The binder covers a stretch of β-sheet and an adjoining loop on a PaaI family thioesterase, a surface where hydrophobic side chains lie among threonines, serines and charged residues. The binder itself is a 69-residue helical miniprotein.

Target sequence: MTTTNQHPGEDLPDLERRIPSEYRPLAQEGFLGYLGGIWVRQADGCVDTCLLIAADHLNPNGTVHGGVLLSLLDYTLGATAEAALGQGTGRHPATISLTTHFLAAADRRDLLFGTAQVLRRTRTLSFVEGQVSSGGRPVASASAVFRNPALA

Starting binder sequence: MSETEEERERRERRERRIRARVFAQAKEVIIALARAKGDDEAIYRALIEFEEAADDLEGIERLIDRLLD

Computed backbone of the complex, before any changes:
């Protein structure tokens, strides 16, 4: 093993070149920054996400930790709910429920892609579903309920 | 403007599936919130209220909002 993950430096530049050009890095403080940051693409009221899998994301078995998949799902579904509410709220929907199924292991040297759609929205709730994929294959799926922020 | 009968039937099937998923999600949230309040009577009452709302999503919204507060 090298000094970091299997291919320190080489893995990161190779993975970044695979990110589609319409994705932009999201400058994120706090938890998403702690995870190494994400790339995002906004389209038609949805927020698509991308995370580069690094060594710090792996469980002892060498596959992507379920908590990483959950974190990407929570952000992707929540950001999509926020985008659907329209611009200018300034406040993020709060997660009430996130139910996830883990469908397949994710490759340790690959990209994770998150997508979501709002199924229904009421004044105070957003019902959202989505998934995370790697290598064109779904690796986790989720259904979520968010509490919409109150209007100012 | 009119859609074909086939297009209408497909759209209605999709809408029924979406509604079923939304209501299943809501029911699970209601059960979890009621259980967190700490007794079986809260769960029972919440489920009766959910059933009485039937397919009224705004009624379900009001129930969830009360349980969150």
């Amino acid at each position: 093993m090298t000094t970091t993950n299997q291919h320190p430096g080489e893995d990161l530049p190779d993975l970044e070149r695979r990110i589609p050009s319409e994705y932009r890095p999201l400058a994120q403080e706090g938890f998403l920054g702690y995870l190494g940051g994400i790339w995002v693409r906004q389209a038609d009221g949805c927020v698509d996400t991308c995370l580069l899998i690094a060594a710090d994301h792996l469980n002892p078995n060498g596959t992507v930790h379920g908590g990483v998949l959950l974190s990407l799902l929570d952000y992707t579904l929540g950001a999509t709910a926020e985008a659907a509410l329209g611009q200018g709220t300034g406040r993020h929907p709060a997660t009430i429920s996130l139910t996830t199924h883990f469908l397949a292991a994710a490759d340790r040297r690959d990209l994770l892609f998150g997508t979501a759609q709002v199924l229904r929205r009421t004044r105070t709730l957003s019902f959202v579903e989505g998934q995370v994929s790697s290598g064109g294959r779904p690796v986790a799926s989720a259904s979520a309920v968010f509490r919409n922020p109150a209007l100012a | 403007m009119s859609e074909t009968e086939e297009e209408r039937e497909r759209r209605e099937r999709r809408e029924r599936r979406i509604r079923a998923r939304v209501f299943a999600q809501a029911k699970e949230v209601i059960i979890a919130l009621a259980r967190a309040k700490g007794d079986d009577e809260a769960i029972y009452r919440a489920l009766i209220e959910f059933e009485e709302a039937a397919d009224d999503l705004e009624g379900i919204e009001r129930l969830i909002d009360r349980l969150l507060d």

At the start, binder helix 1 lies across target Leu119, Phe127 and Val145, while helix 3 meets the loop from Thr122 to Thr124 and reaches Leu125 and Arg147. Every residue named with a number above 69 belongs to the target, and the rest belong to the binder. All structures and binding outcomes here are computed, so they are plausible estimates rather than measurements. Each mutant is made from, and compared with, the incumbent, the best design so far.

## Mutant 1

If the binder takes on I18M, A26S and L57E, its predicted engagement with the target is severely impaired. In the incumbent, Ile18 rests on target Leu119, Ala26 on Phe127, and Leu57 on Arg120, Thr122 and Phe127. The mutant cannot be placed reliably. Putting a hydroxyl and a carboxylate beside the aromatic ring may spoil a hydrophobic patch, though no single mutation is isolated.

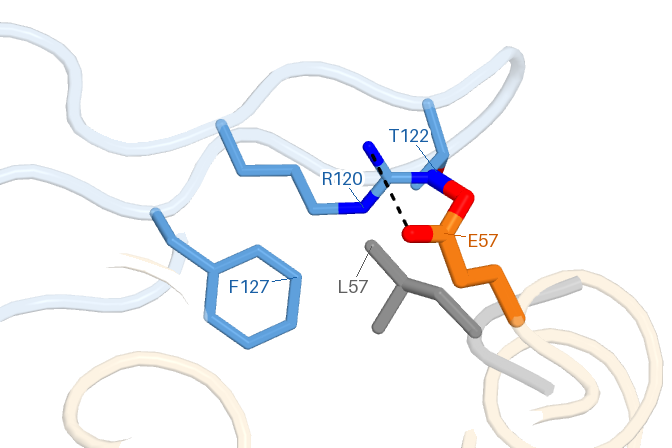
L57E is shown with target Arg120, Thr122 and Phe127, with the old side chain gray, the new one orange and target residues blue. Each close-up shows one of several predicted models, with close polar atoms joined by dashes; only those that persist from model to model count as bonds in the text.

## Mutant 2

For E15Y, I18Y and Q25Y, the computed verdict is strongly destabilizing for binding. Glu15 originally grazes target Arg120 and Ile18 meets Leu119, while Gln25 lies against Phe127, Ser143 and Val145 and hydrogen-bonds to the Ala144 backbone. Three bulky rings may not fit between helix 1 and the sheet, but there is no dependable complex to check this against.

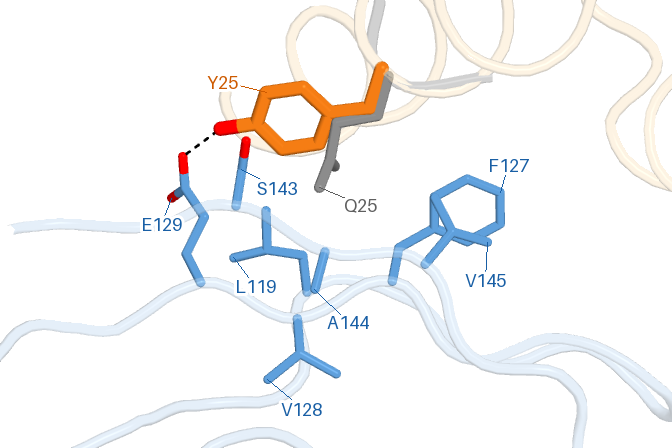
Q25Y is shown among target residues including Phe127, Ser143, Ala144 and Val145.

## Mutant 3

With L57H, the binder is expected to bind far less tightly. This mutation alone removes the leucine that sits against target Arg120, Thr122 and Phe127, and leaves the binding mode uncertain. A flat, polar imidazole seems a poor substitute for aliphatic packing here, which suggests that L57E also contributes to the loss in mutant 1.

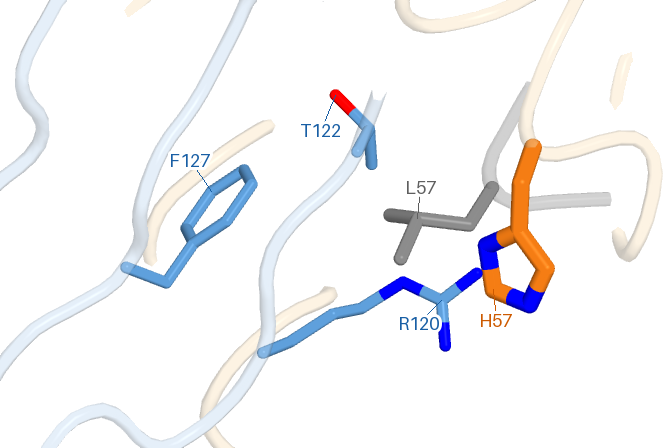
L57H is shown beside target Arg120, Thr122 and Phe127.

## Mutant 4

The predicted affinity conferred by E15H, Q25E and D65A trails that of the incumbent by a wide margin. No trustworthy bound arrangement emerges. Alanine cannot reproduce Asp65's hydrogen bond to target Thr124 or its salt bridge with Arg147, and Glu25 would bring a charge up against Phe127 and Val145. Either could be costly, and the change to Glu15, near Arg120, may also matter.

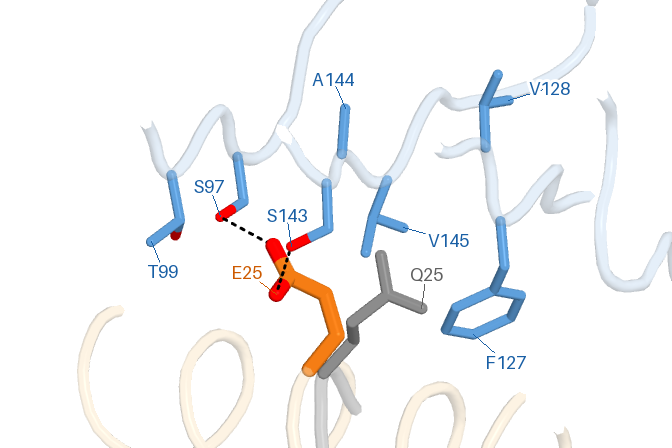
Q25E is shown with target residues including Thr99, Phe127, Ser143 and Val145.

## Mutant 5

For R19T, the modelled binding verdict is favorable. Arg19 has no consistent partner on the target, whereas Thr19 hydrogen-bonds to Arg120. A short, neutral side chain with a hydroxyl plausibly suits that neighbor better than another positive charge does. R19T is carried forward in the new incumbent.

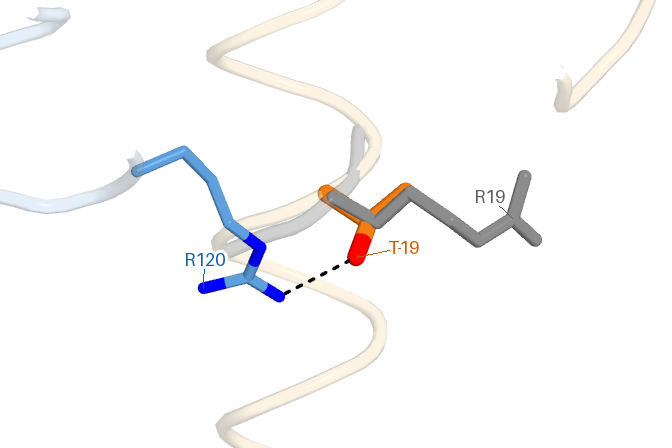
R19T is shown next to target Arg120.

## Mutant 6

With T4S, E28R and I60V, predicted binding stays about where it is. Positions 4 and 60 make no lasting contact with the target before or after, and the new Arg28 only brushes Thr99. The small effect fits a nearly unchanged interface, and the incumbent stands.

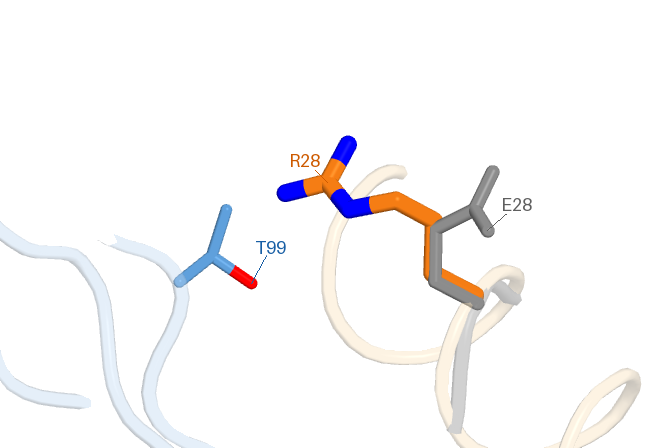
E28R is shown near target Thr99.

## Mutant 7

If the binder takes on I18L and I64V, its engagement is predicted to weaken. Ile18 fits against target Leu119 and Arg120 in the incumbent, but Leu18 only skims them. Val64 still reaches Leu125, with one carbon fewer than isoleucine. Looser packing at either site could explain the loss, even though both mutations preserve hydrophobic character.

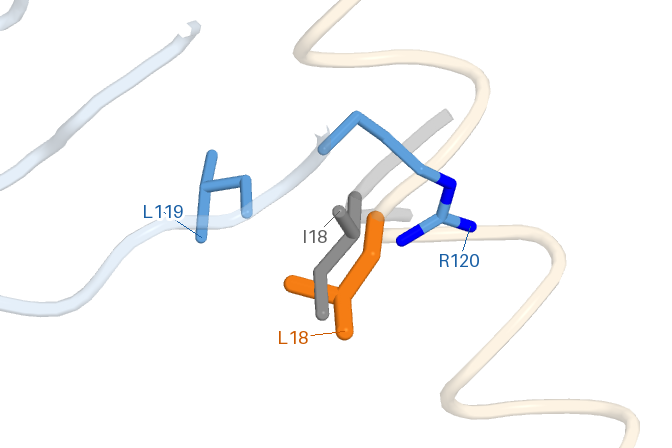
I18L is shown with target Leu119 and Arg120.

## Mutant 8

For Q25M, E28R and D65N, the computed verdict is stabilizing for binding. Where the incumbent's Gln25 contacts target Ser143 and Val145, Met25 also reaches Leu119, Phe127 and Ala144. Arg28 lightly touches Thr99 and Ser143. Asn65 keeps the hydrogen bond to Thr124 and replaces the Arg147 salt bridge with a hydrogen bond. Meanwhile, Ile18 slips off Arg120, and Glu61 loses some contact with the loop.

A flexible, nonpolar methionine spreading over the sheet is an attractive explanation, but the credit belongs to the set. All three mutations join the incumbent.

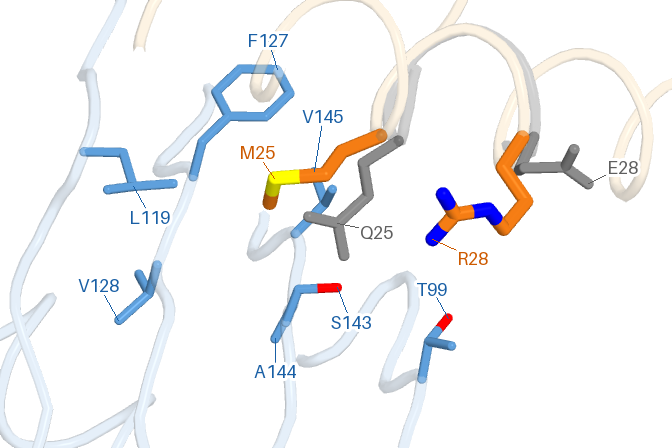
Q25M and E28R are shown with target residues including Thr99, Leu119, Phe127, Ser143 and Val145.

## Mutant 9

With I48K and I60V, the binder is expected to bind more tightly. Neither position 48 in helix 2 nor position 60 in helix 3 has a steady target partner, before or after. Glu61 shifts its packing from target Thr124 to Thr122, but the contacts do not explain the gain, which may arise within the binder's own fold. Both mutations are kept.

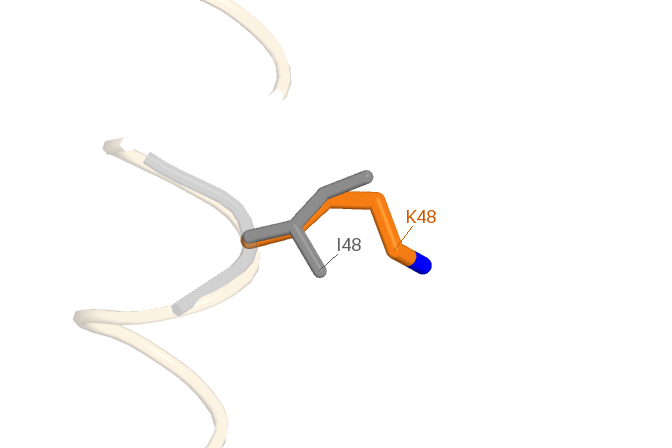
I48K is shown, with no target residue close enough to draw.

## Mutant 10

The predicted affinity conferred by E15D roughly equals that of the incumbent. Glu15 by now forms a salt bridge with target Arg120. Asp15 preserves it and adds a backbone hydrogen bond to the same residue, while Met25 picks up contact with Leu119. Either acid appears adequate, and the added contacts bring no clear benefit. Glu15 stays.

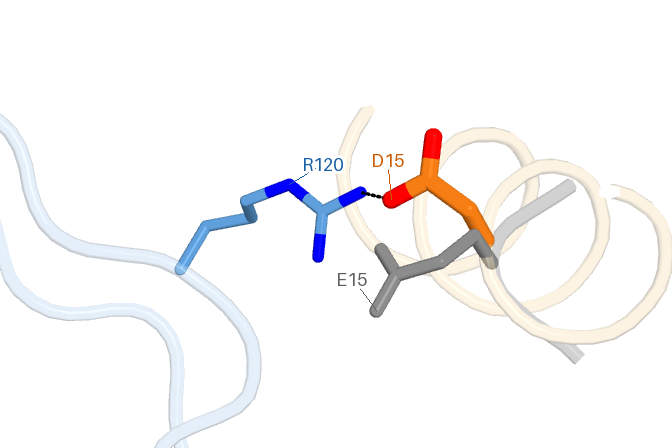
E15D is shown beside target Arg120.

## Mutant 11

Looking at V29N and E61Y, the modelled binding verdict is strongly unfavorable. Glu61 hydrogen-bonds to target Thr122 and Thr124, including the latter's backbone. Tyr61 lies against Thr122, Leu125 and Phe127 but makes none of those bonds. Asn29 retains Val145 and trades valine's packing against Ile96 for a hydrogen bond to Ser97.

Elsewhere, Arg21 gains contact with Leu119, but Glu15 loses its salt bridge, Val22 leaves Leu119 and Met25 leaves Val145. Both lost hydrogen bonds at the loop and added polarity over the sheet may contribute.

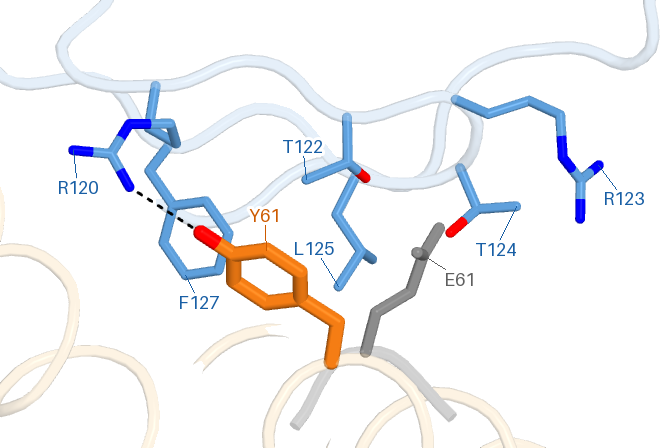
E61Y is shown with target Arg120, Thr122, Arg123, Thr124, Leu125 and Phe127.

## Mutant 12

With E15D and R45K, predicted binding essentially stays put. Asp15 again maintains the salt bridge to target Arg120, which Ile18 now also touches. Position 45 has no regular target contact as either arginine or lysine. Both mutations conserve charge, consistent with the small effect, and neither is kept.

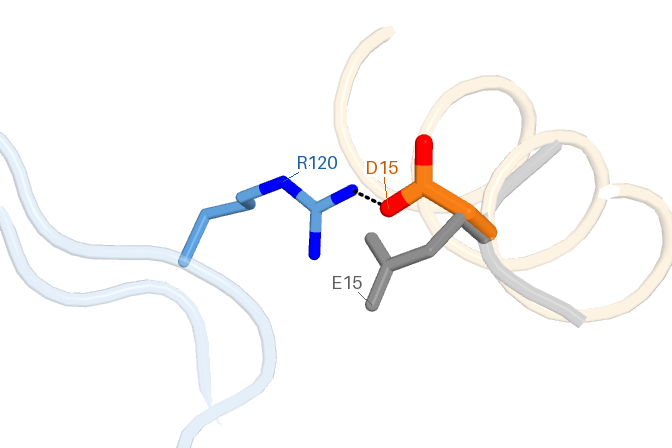
E15D is shown with target Arg120.

## Mutant 13

If the binder takes on A26L, I64M and D69S, its engagement is expected to suffer badly. Leu26 still meets target Phe127 and Met64 still meets Leu125, while Ser69 gives up a glancing contact with Arg147. Around them, however, Val22 loses Leu119, Val29 loses Val145 and Leu57 loses Phe127. The larger side chains may prop the helices away from the sheet, so that their neighbors no longer reach it.

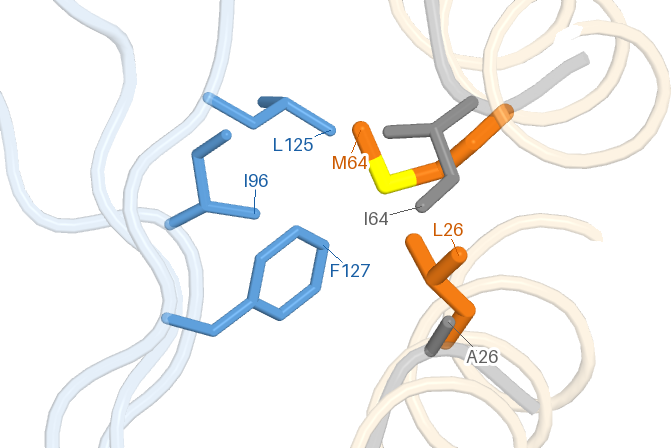
A26L and I64M are shown with target Ile96, Leu125 and Phe127.

## Mutant 14

For E15K and I18L, the computed verdict is destabilizing for binding. Lys15 loses the salt bridge to target Arg120 and finds no replacement, while Leu18 keeps contact with Leu119. Met25 gains Leu119 and Asn65 gains a hydrogen bond to Arg147, without making up the difference. Charge reversal is a plausible cause, but I18L also appears in mutant 7 and may share the responsibility.

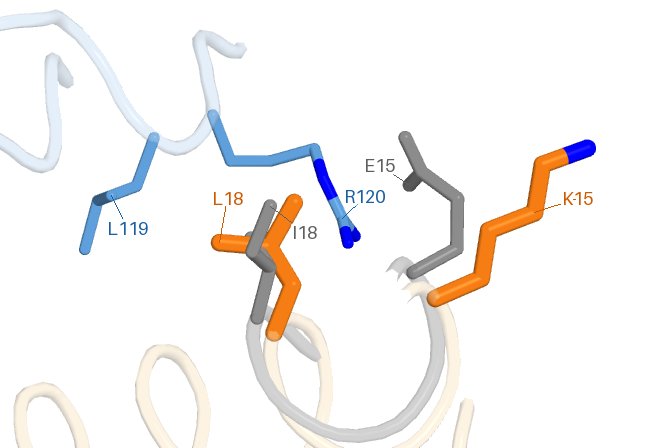
I18L and E15K are shown with target Leu119 and Arg120.

## Mutant 15

With V22E, M25L and V29M, the binder is expected to bind much less tightly. In the incumbent, Val22 nestles among target Leu119, Arg120 and Phe127, Met25 covers Phe127 and Ser143 through Val145, and Val29 meets Ile96 and Val145. The mutant has no reliable placement. Burying a charge at position 22 is a likely difficulty, although the altered shapes at 25 and 29 could also disrupt the fit.

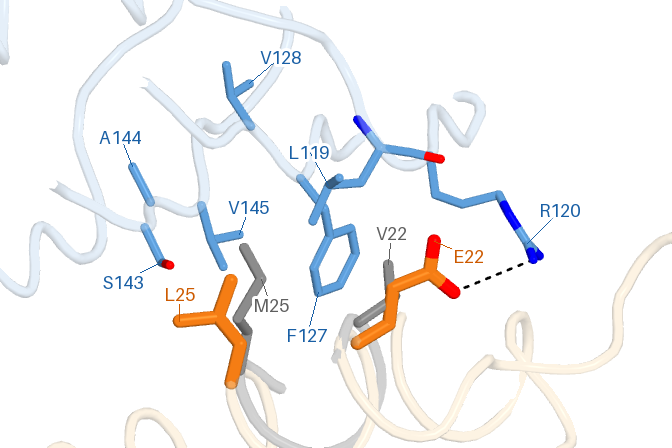
M25L and V22E are shown with target residues including Leu119, Arg120, Phe127 and Val145.

## Mutant 16

The predicted affinity conferred by E5P, E7Q and R8H is about level with the incumbent's. These positions near the start of helix 1 have no persistent target contacts in either design, and the only addition is Ile18 touching target Arg120. Proline is often tolerated in a helix's first turn, which may explain its mild effect here. The incumbent is retained.

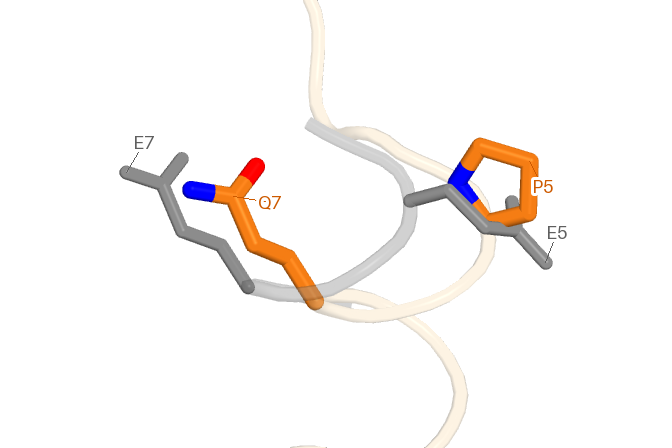
E5P and E7Q are shown, with no target residue near enough to draw.

## The resulting design

The best design overall is mutant 9, which carries R19T, Q25M, E28R, I48K, I60V and D65N. It is predicted to bind far better than the starting design, and its interface is modelled with confidence.

Final binder sequence: MSETEEERERRERRERRITARVFAMAKRVIIALARAKGDDEAIYRALKEFEEAADDLEGVERLINRLLD

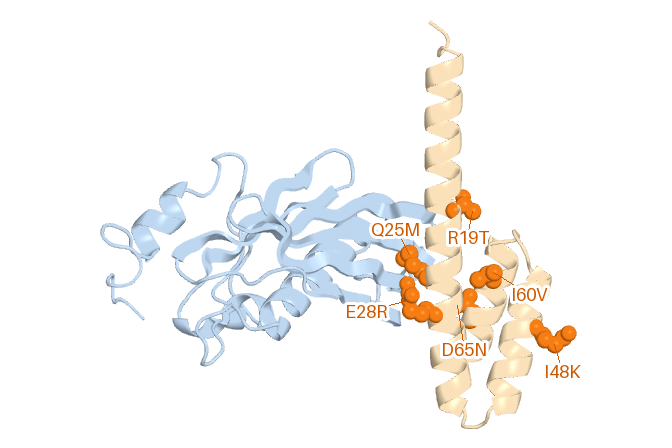
The whole final complex is shown with the target pale blue, the binder pale orange and the side chains that differ from the start as orange spheres.

## What the target wants

The predictions favor closely fitted nonpolar side chains over target Ile96, Leu119, Leu125, Phe127 and Val145. Binder helix 1 supplies Ile18, Val22, a flexible Met25, a small Ala26 and Val29, and helix 3 supplies Leu57, Ile64 and Leu68.

Around this patch, they favor complementary polar groups. Target Arg120 pairs with an acid of either length at binder position 15 and with Thr19, the only individually isolated gain. Binder Glu61 and Asn65 hydrogen-bond to the threonine-bearing loop. Arg21 forms a salt bridge with target Glu129, though its importance is untested.

The predictions argue most directly against replacing Leu57 with a polar residue. Evidence from combined mutations also discourages negative charge at 22 or 25, lysine at 15, leucine at 18, asparagine at 29, tyrosine at 61 or along the contact face of helix 1, and longer side chains at 26 and 64. They favor preserving the fit of the whole surface over adding a contact at the expense of its neighbors.